# Nanobody substitutions against a PemK/MazF family toxin

The nanobody covers a patch of strands and loops on a type II toxin-antitoxin PemK/MazF family toxin from Verrucomicrobiota, where exposed backbone lies among charged and small nonpolar side chains. All structures and changes in binding here are computational predictions, with no laboratory measurement behind them.

Target: MNQWDIVSWQPPGWPEPHPAVIVSHPGRAANKPDVEVILCSTKRAGWKAEAHEVILDEADGLDWPTLCKCDLIYAVSRKALGAKRGHVSDQRKGPLARTLLAAHGWAAWM

Starting nanobody: QVQLVESGGGLVQVGGSLRLSCVVSGSIDDDYSIGWYRQAPGKRREMVADINSFGNALYAGSVKGRFTISRDNAKKTSYLQMNNVKPEDTGVYYCRLYGDGGYWGQGTQVTVSS

Folding the sequences together gives this model.
Amino acid sequence: MNQWDIVSWQPPGWPEPHPAVIVSHPGRAANKPDVEVILCSTKRAGWKAEAHEVILDEADGLDWPTLCKCDLIYAVSRKALGAKRGHVSDQRKGPLARTLLAAHGWAAWM
Amino acid sequence: QVQLVESGGGLVQVGGSLRLSCVVSGSIDDDYSIGWYRQAPGKRREMVADINSFGNALYAGSVKGRFTISRDNAKKTSYLQMNNVKPEDTGVYYCRLYGDGGYWGQGTQVTVSS
Repeated sequence: MNQWDIVSWQPPGWPEPHPAVIVSHPGRAANKPDVEVILCSTKRAGWKAEAHEVILDEADGLDWPTLCKCDLIYAVSRKALGAKRGHVSDQRKGPLARTLLAAHGWAAWM
Repeated sequence: QVQLVESGGGLVQVGGSLRLSCVVSGSIDDDYSIGWYRQAPGKRREMVADINSFGNALYAGSVKGRFTISRDNAKKTSYLQMNNVKPEDTGVYYCRLYGDGGYWGQGTQVTVSS
């Protein structure tokens, strides 16, 4: 598994699998039993991305516009991750990284 | 060039079983993932199950416990075993190859009758 892969994951207690983005350092994503992900959900018509959200879409290998929620990072076993649905495009990596820093209050220390 | 061909659809009685197959042909990376989707008349196409290259599978809540997705990497084939079928399982079933460009099969009809 690679950093920026978009994989299927079903959070415990949720009724359906959702796209999740692997945000761990490349060494962890490739080698460790647990990886860190952020959860995505389908973008409904008329919804706008909030400050902690980034839109992913067909350029990232998804079937439709999707809100990637950067304010909560989950630690998950790689064995709980399903299909690789896509990979974050190069143009989206910057926005995701900046939004992750801002959503966790880390940007203030840079 | 990549092609996906579904087979195994047909008429099945409520509570019965059916096995769908999806054969992938063409040049593909060994780490591919496969999804199964379905579309009932007048409804959106919905995810049924998917499976990664390691064999890890996830299921839609409506089919969990009744359907099983599997793959045979040597044959580049995915199977969807449908058990205890219900009327709401009626629809056209598509396999999906994830990755660059994305690919869909042509679909196979499943009709559940009482």

Residues are numbered sequentially along each chain, not by an antibody scheme. Every substitution is in the nanobody, and each variant is compared with the baseline, the best design so far.

## Variant 1: Y98L

Tyr98 in CDR3 packs against target Ala83, Lys84 and Arg85. With leucine, predicted binding is greatly reduced, and no reliable pose emerges. A smaller, branched side chain probably cannot cover this stretch as a flat ring does.

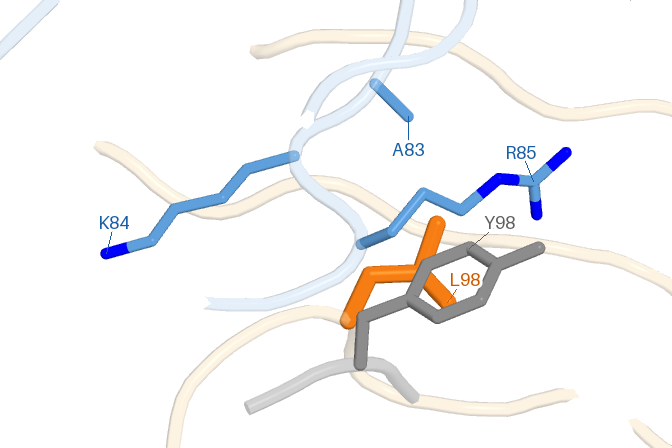
Y98L beside target Ala83, Lys84 and Arg85, with the old side chain gray, the new one orange and target residues blue. Only one of the repeated predictions is pictured each time, with dashes for its possible hydrogen bonds; some don't hold up in repeat predictions, and the text doesn't count them.

## Variant 2: D50Q+Y98D

Asp50 in CDR2 hydrogen-bonds to target Ser8, packs on Ala83 and forms a salt bridge with Arg85, beside the contacts of nanobody Tyr98. The pair brings a large predicted loss and an uncertain pose. Removing either the charge or the ring could be responsible.

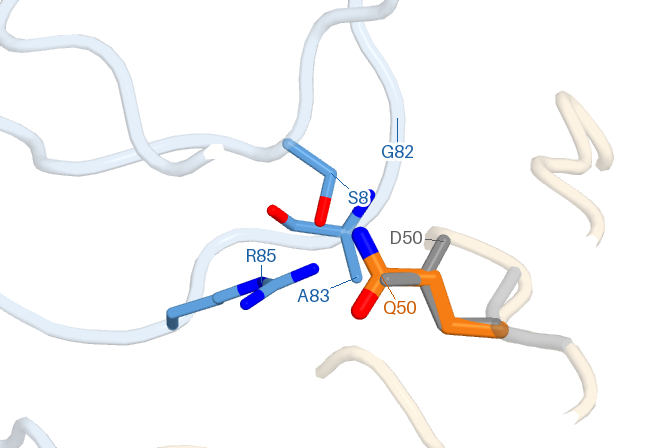
D50Q overlaid on the baseline pose, near target Ser8, Ala83 and Arg85.

## Variant 3: S33R+R96T

Ser33 in CDR1 rests on target Ala83 and hydrogen-bonds to the Lys84 backbone, while Arg96 in CDR3 pairs with target Asp63. This variant is predicted to bind far more weakly, with no settled placement. Arginine may crowd position 33 and threonine cannot form a salt bridge, but the effects are not separated.

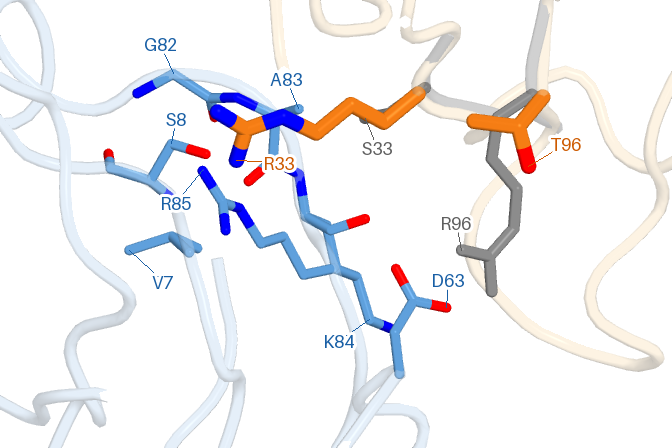
S33R+R96T overlaid on the baseline pose, near target Asp63, Ala83, Lys84 and Arg85.

## Variant 4: Y98K

Lysine replaces the ring lying along target Ala83 to Arg85. Predicted binding falls sharply, and the pose is unresolved. Lost ring packing is a plausible cause, perhaps compounded by repulsion from target Lys84 and Arg85.

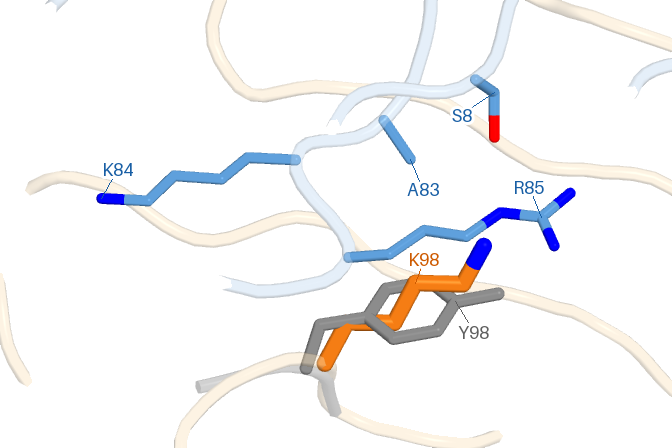
Y98K overlaid on the baseline pose, beside target Ala83, Lys84 and Arg85.

## Variant 5: S33Y

Tyrosine replaces the serine that meets target Ala83 and the Lys84 backbone. The predicted loss is large, leaving no trustworthy pose. Such a close approach to the backbone probably leaves little room for a ring.

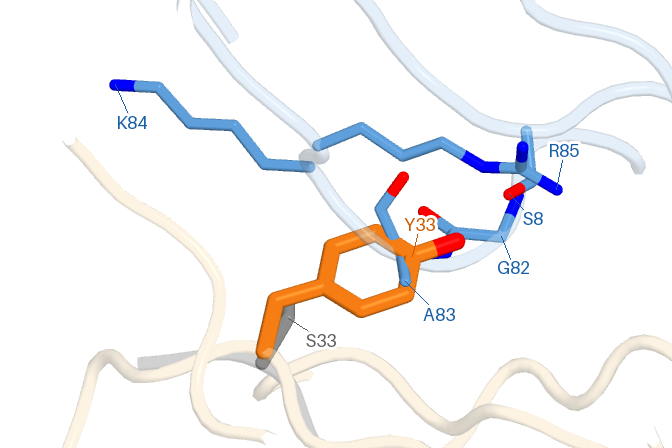
S33Y overlaid on the baseline pose, near target Ala83, Lys84 and Arg85.

## Variant 6: G101K+G102P

Neither of these CDR3 glycines makes a steady target contact. Predicted binding is improved, and the variant becomes the baseline. Lys101 and Pro102 make no steady contact either, so direct interactions do not explain the gain. Replacing flexible glycines may stiffen the loop, though neither substitution can be credited alone.

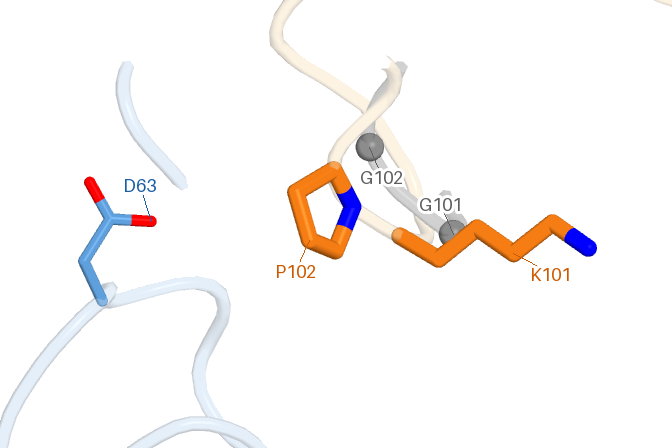
G101K+G102P, with target Asp63 nearby.

## Variant 7: I51L

Ile51 in CDR2 only grazes target Ala83. With leucine, the nanobody is predicted to bind much more tightly, and the substitution joins the baseline.

Leu51 is just as peripheral, but contacts shift elsewhere. Framework Arg45 takes over from Arg96 in the salt bridge with target Asp63, and Arg96 now hydrogen-bonds to the target Arg85 backbone. Nanobody Asp50 loses its salt bridge with Arg85 and gains a hydrogen bond to the Ala83 backbone, while nanobody Asn52 loses its bond to the target Gly82 backbone. The likely effect is indirect, with altered packing inside the nanobody adjusting how it sits.

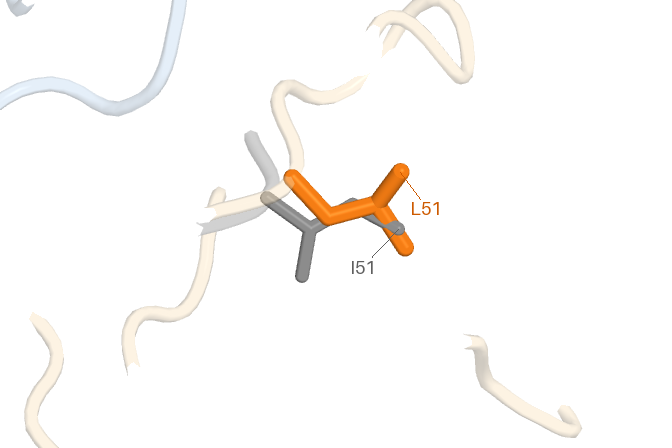
I51L, with no target residue close enough to be drawn.

## Variant 8: I28V+L58N

Ile28 in CDR1 has no steady target contact, whereas Leu58 in CDR2 packs against target Ser8, Trp9, Pro17 and Gly82. Predicted binding is greatly reduced, without a dependable pose. Losing leucine's nonpolar contact is the likelier cause, although this pair cannot establish that.

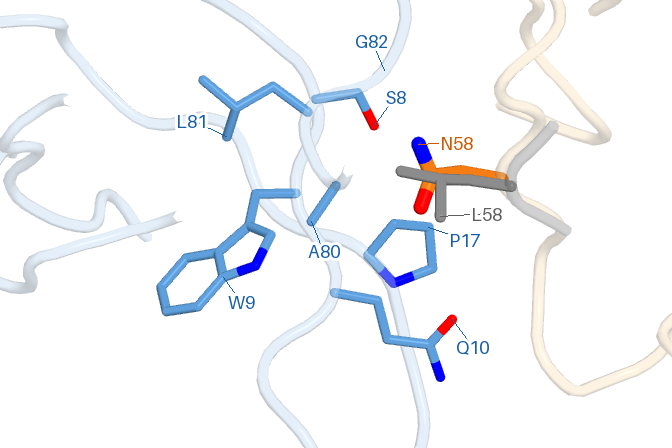
L58N near target Ser8, Trp9, Pro17 and Gly82.

## Variant 9: L58N

Asparagine alone now replaces the leucine beside target Trp9 and Pro17. Again there is a large predicted loss and no clear pose, so I28V is not needed for the drop. A polar amide is probably a poor match for this largely nonpolar patch.

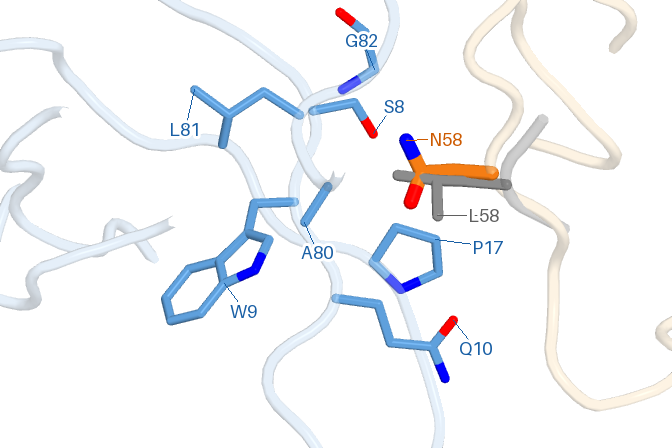
L58N among target Ser8, Trp9, Pro17 and Gly82.

## Variant 10: N56V

Asn56 in CDR2 hydrogen-bonds to the backbone of target Lys79, Ala80 and Leu81, at the end of a helix. The valine variant is predicted to bind much more weakly. Val56 merely brushes target Lys79, Leu81 and Gly82. Nanobody Arg45 also loses its salt bridge with target Asp63, and Asp50 its bond to the Ala83 backbone. The amide likely caps the helix end, which valine cannot do.

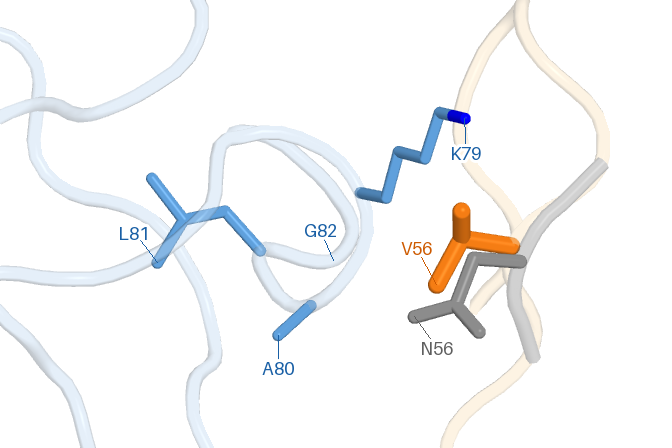
N56V beside target Lys79, Ala80, Leu81 and Gly82.

## Variant 11: L51I+N56V

Leu51, at the fringe of target Ala83, reverts to isoleucine, and valine replaces the backbone-binding Asn56. Predicted binding drops steeply. Val56 packs on target Gly82 while nanobody Leu58 loses that contact. Target Asp63 switches from Arg45 back to Arg96, and target Ala83 gains packing from Tyr98 but loses its backbone bond with Asp50. The new packing apparently cannot make up for the missing hydrogen bonds, though both substitutions may contribute.

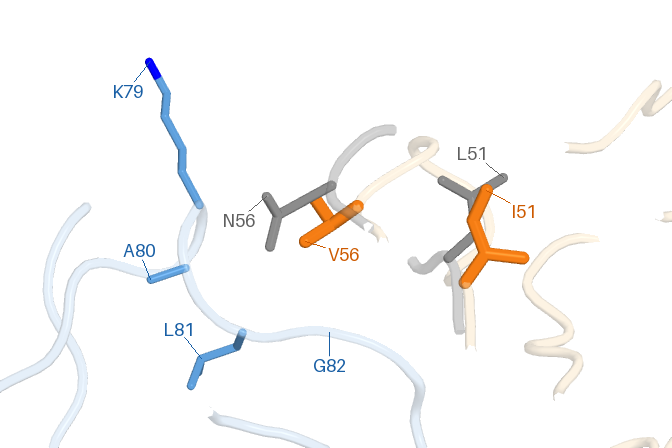
L51I+N56V, with target Lys79, Ala80, Leu81 and Gly82.

## Variant 12: D29S+L51I

Asp29 in CDR1 has no steady target contact, and Leu51 only skims target Ala83. The result is a large predicted loss. Ser29 and Ile51 add no contact, but the interface partly reverts. Nanobody Arg96 leaves target Arg85 and displaces Arg45 at target Asp63, while Asn52 regains the target Gly82 backbone and Tyr98 regains target Ala83. This fits an indirect role for Leu51, without ruling out an effect of D29S.

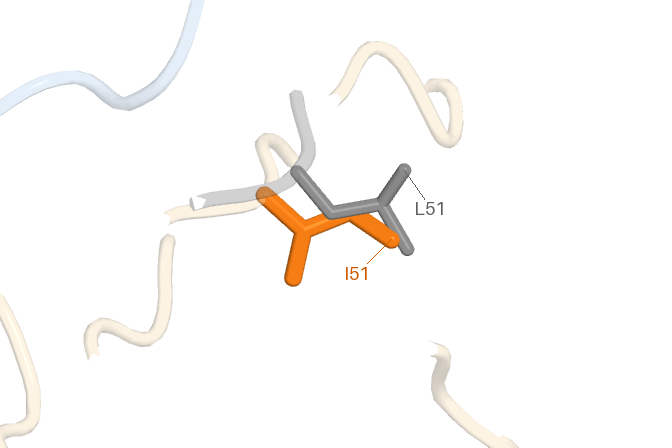
L51I, with no target residue near enough to appear.

## Variant 13: P102A

Pro102 in CDR3 lightly touches target Gly61 in the current baseline. With alanine, predicted binding is much reduced. Ala102 has no steady contact, and nanobody Arg96 stops packing on target Arg85. Proline's own contact seems too slight to explain this, so its rigidity may help position the loop.

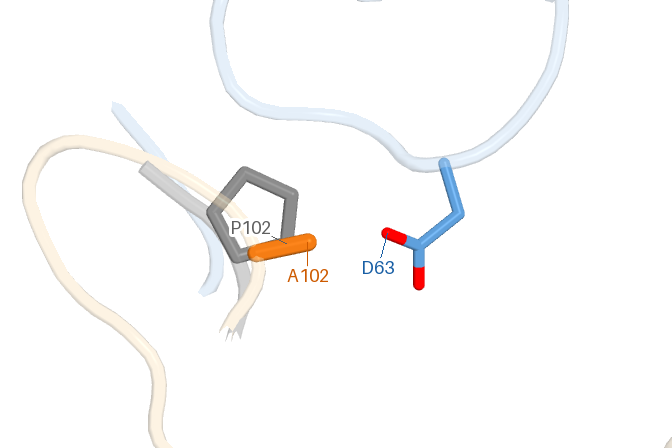
P102A near target Asp63, with the baseline nanobody overlaid on the new pose.

## Variant 14: N56V+L58N

Asn56 binds the target backbone from Lys79 to Leu81, and Leu58 lies against target Trp9 and Pro17. Replacing both gives a large predicted loss and no credible pose. Each is costly alone, and swapping the polar and nonpolar character of these sites offers no rescue.

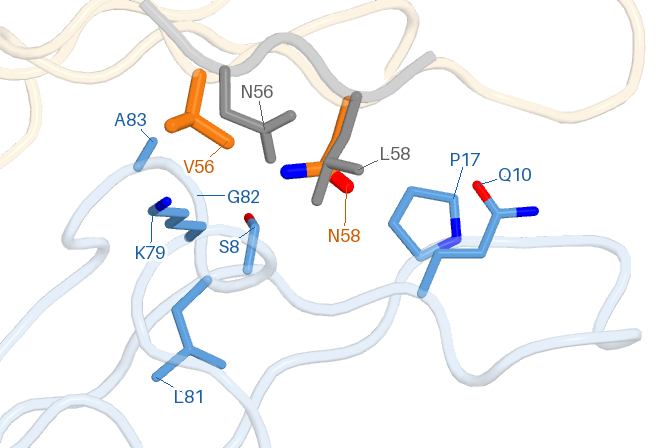
N56V+L58N near target Ser8, Pro17, Lys79, Leu81 and Gly82.

## Variant 15: L58F

Phenylalanine replaces the leucine fitted against target Ser8, Trp9, Pro17 and Gly82. The nanobody is predicted to bind far more weakly, and its placement is uncertain. Taken with L58N, this suggests that the site needs leucine's size and shape as well as its nonpolar character.

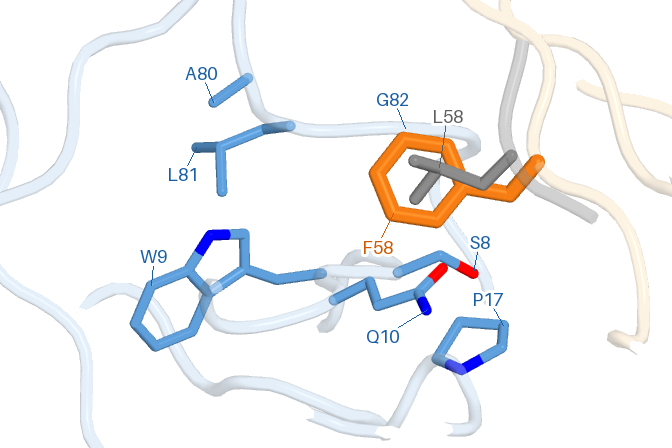
L58F among target Ser8, Trp9, Pro17 and Gly82.

## Variant 16: D50W+Y98M

In the baseline, Asp50 hydrogen-bonds to target Ser8 and the Ala83 backbone, and Tyr98 packs along target Lys84, Arg85, Gly86 and His87. Predicted binding is greatly reduced, with no reliable pose. Tryptophan may overfill a polar site and methionine lacks a ring, so either could be the cause.

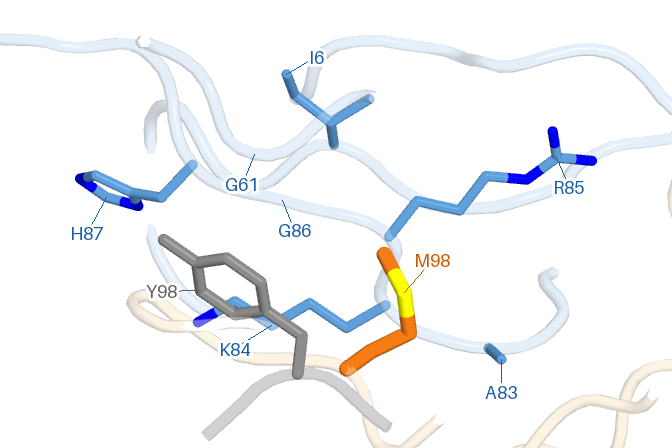
Y98M overlaid on the baseline pose, beside target Lys84, Arg85, Gly86 and His87.

## Variant 17: Y98E

Glutamate replaces the tyrosine covering target Lys84 to His87. A large predicted loss follows, and the pose is unresolved. Although its charge complements target Lys84 and Arg85, glutamate fares poorly, as do leucine and lysine, suggesting that the ring's broad packing matters more than charge.

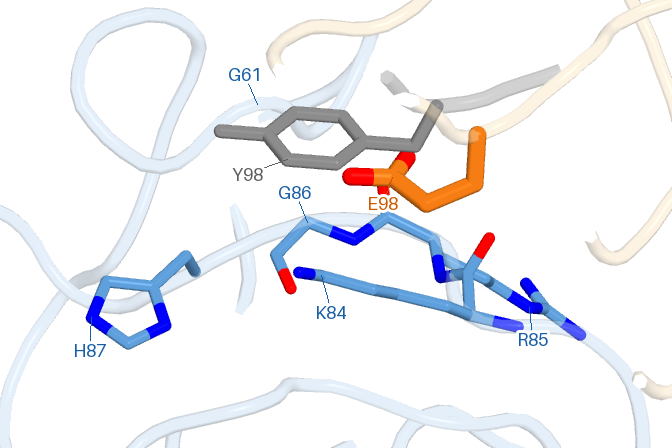
Y98E overlaid on the baseline pose, beside target Lys84, Arg85, Gly86 and His87.

## What the predictions favor

The best design is variant 7, carrying I51L+G101K+G102P. It is predicted to bind much more tightly than the starting nanobody, with a confidently modelled interface.

Final nanobody: QVQLVESGGGLVQVGGSLRLSCVVSGSIDDDYSIGWYRQAPGKRREMVADLNSFGNALYAGSVKGRFTISRDNAKKTSYLQMNNVKPEDTGVYYCRLYGDKPYWGQGTQVTVSS

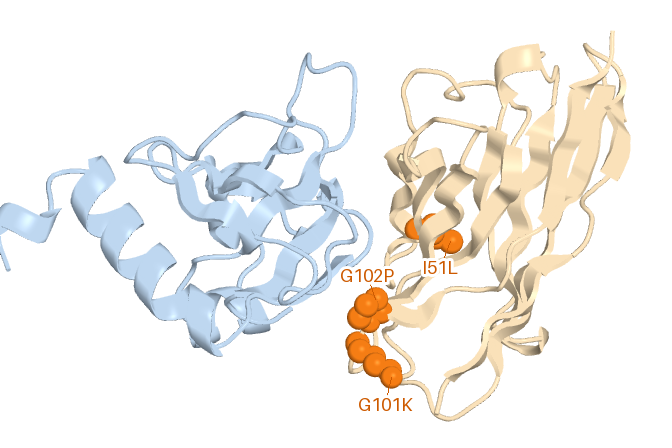
The final complex, with the target pale blue, the nanobody pale orange and the substituted side chains as orange spheres.

The predictions favor a binder that follows the target's backbone from Lys79 to His87 with compact polar side chains. Nanobody Asn56 binds the helix end, Asn52 the Leu81 backbone, Asp50 both Ser8 and the Ala83 backbone, and Ser33 the Lys84 backbone. Shape appears to matter on either side, with Leu58 against target Trp9 and Pro17, and aromatic Tyr98 along target Lys84 to His87.

Nanobody Arg96 hydrogen-bonds to the backbone of target Gly61 and Arg85. The framework contributes too, with Arg45 and Trp104 at target Asp63, Arg44 at target Thr42 and Trp64, and Met47 at target Pro17. None of these nanobody positions is varied alone, nor is 50 or 52, so their requirements are less certain.

Leu51 and Pro102 are favored despite scant contact, probably because they position other residues. The predictions argue against bulk at 33, a nonpolar side chain at 56, a polar or aromatic one at 58, and loss of either the proline at 102 or the ring at 98.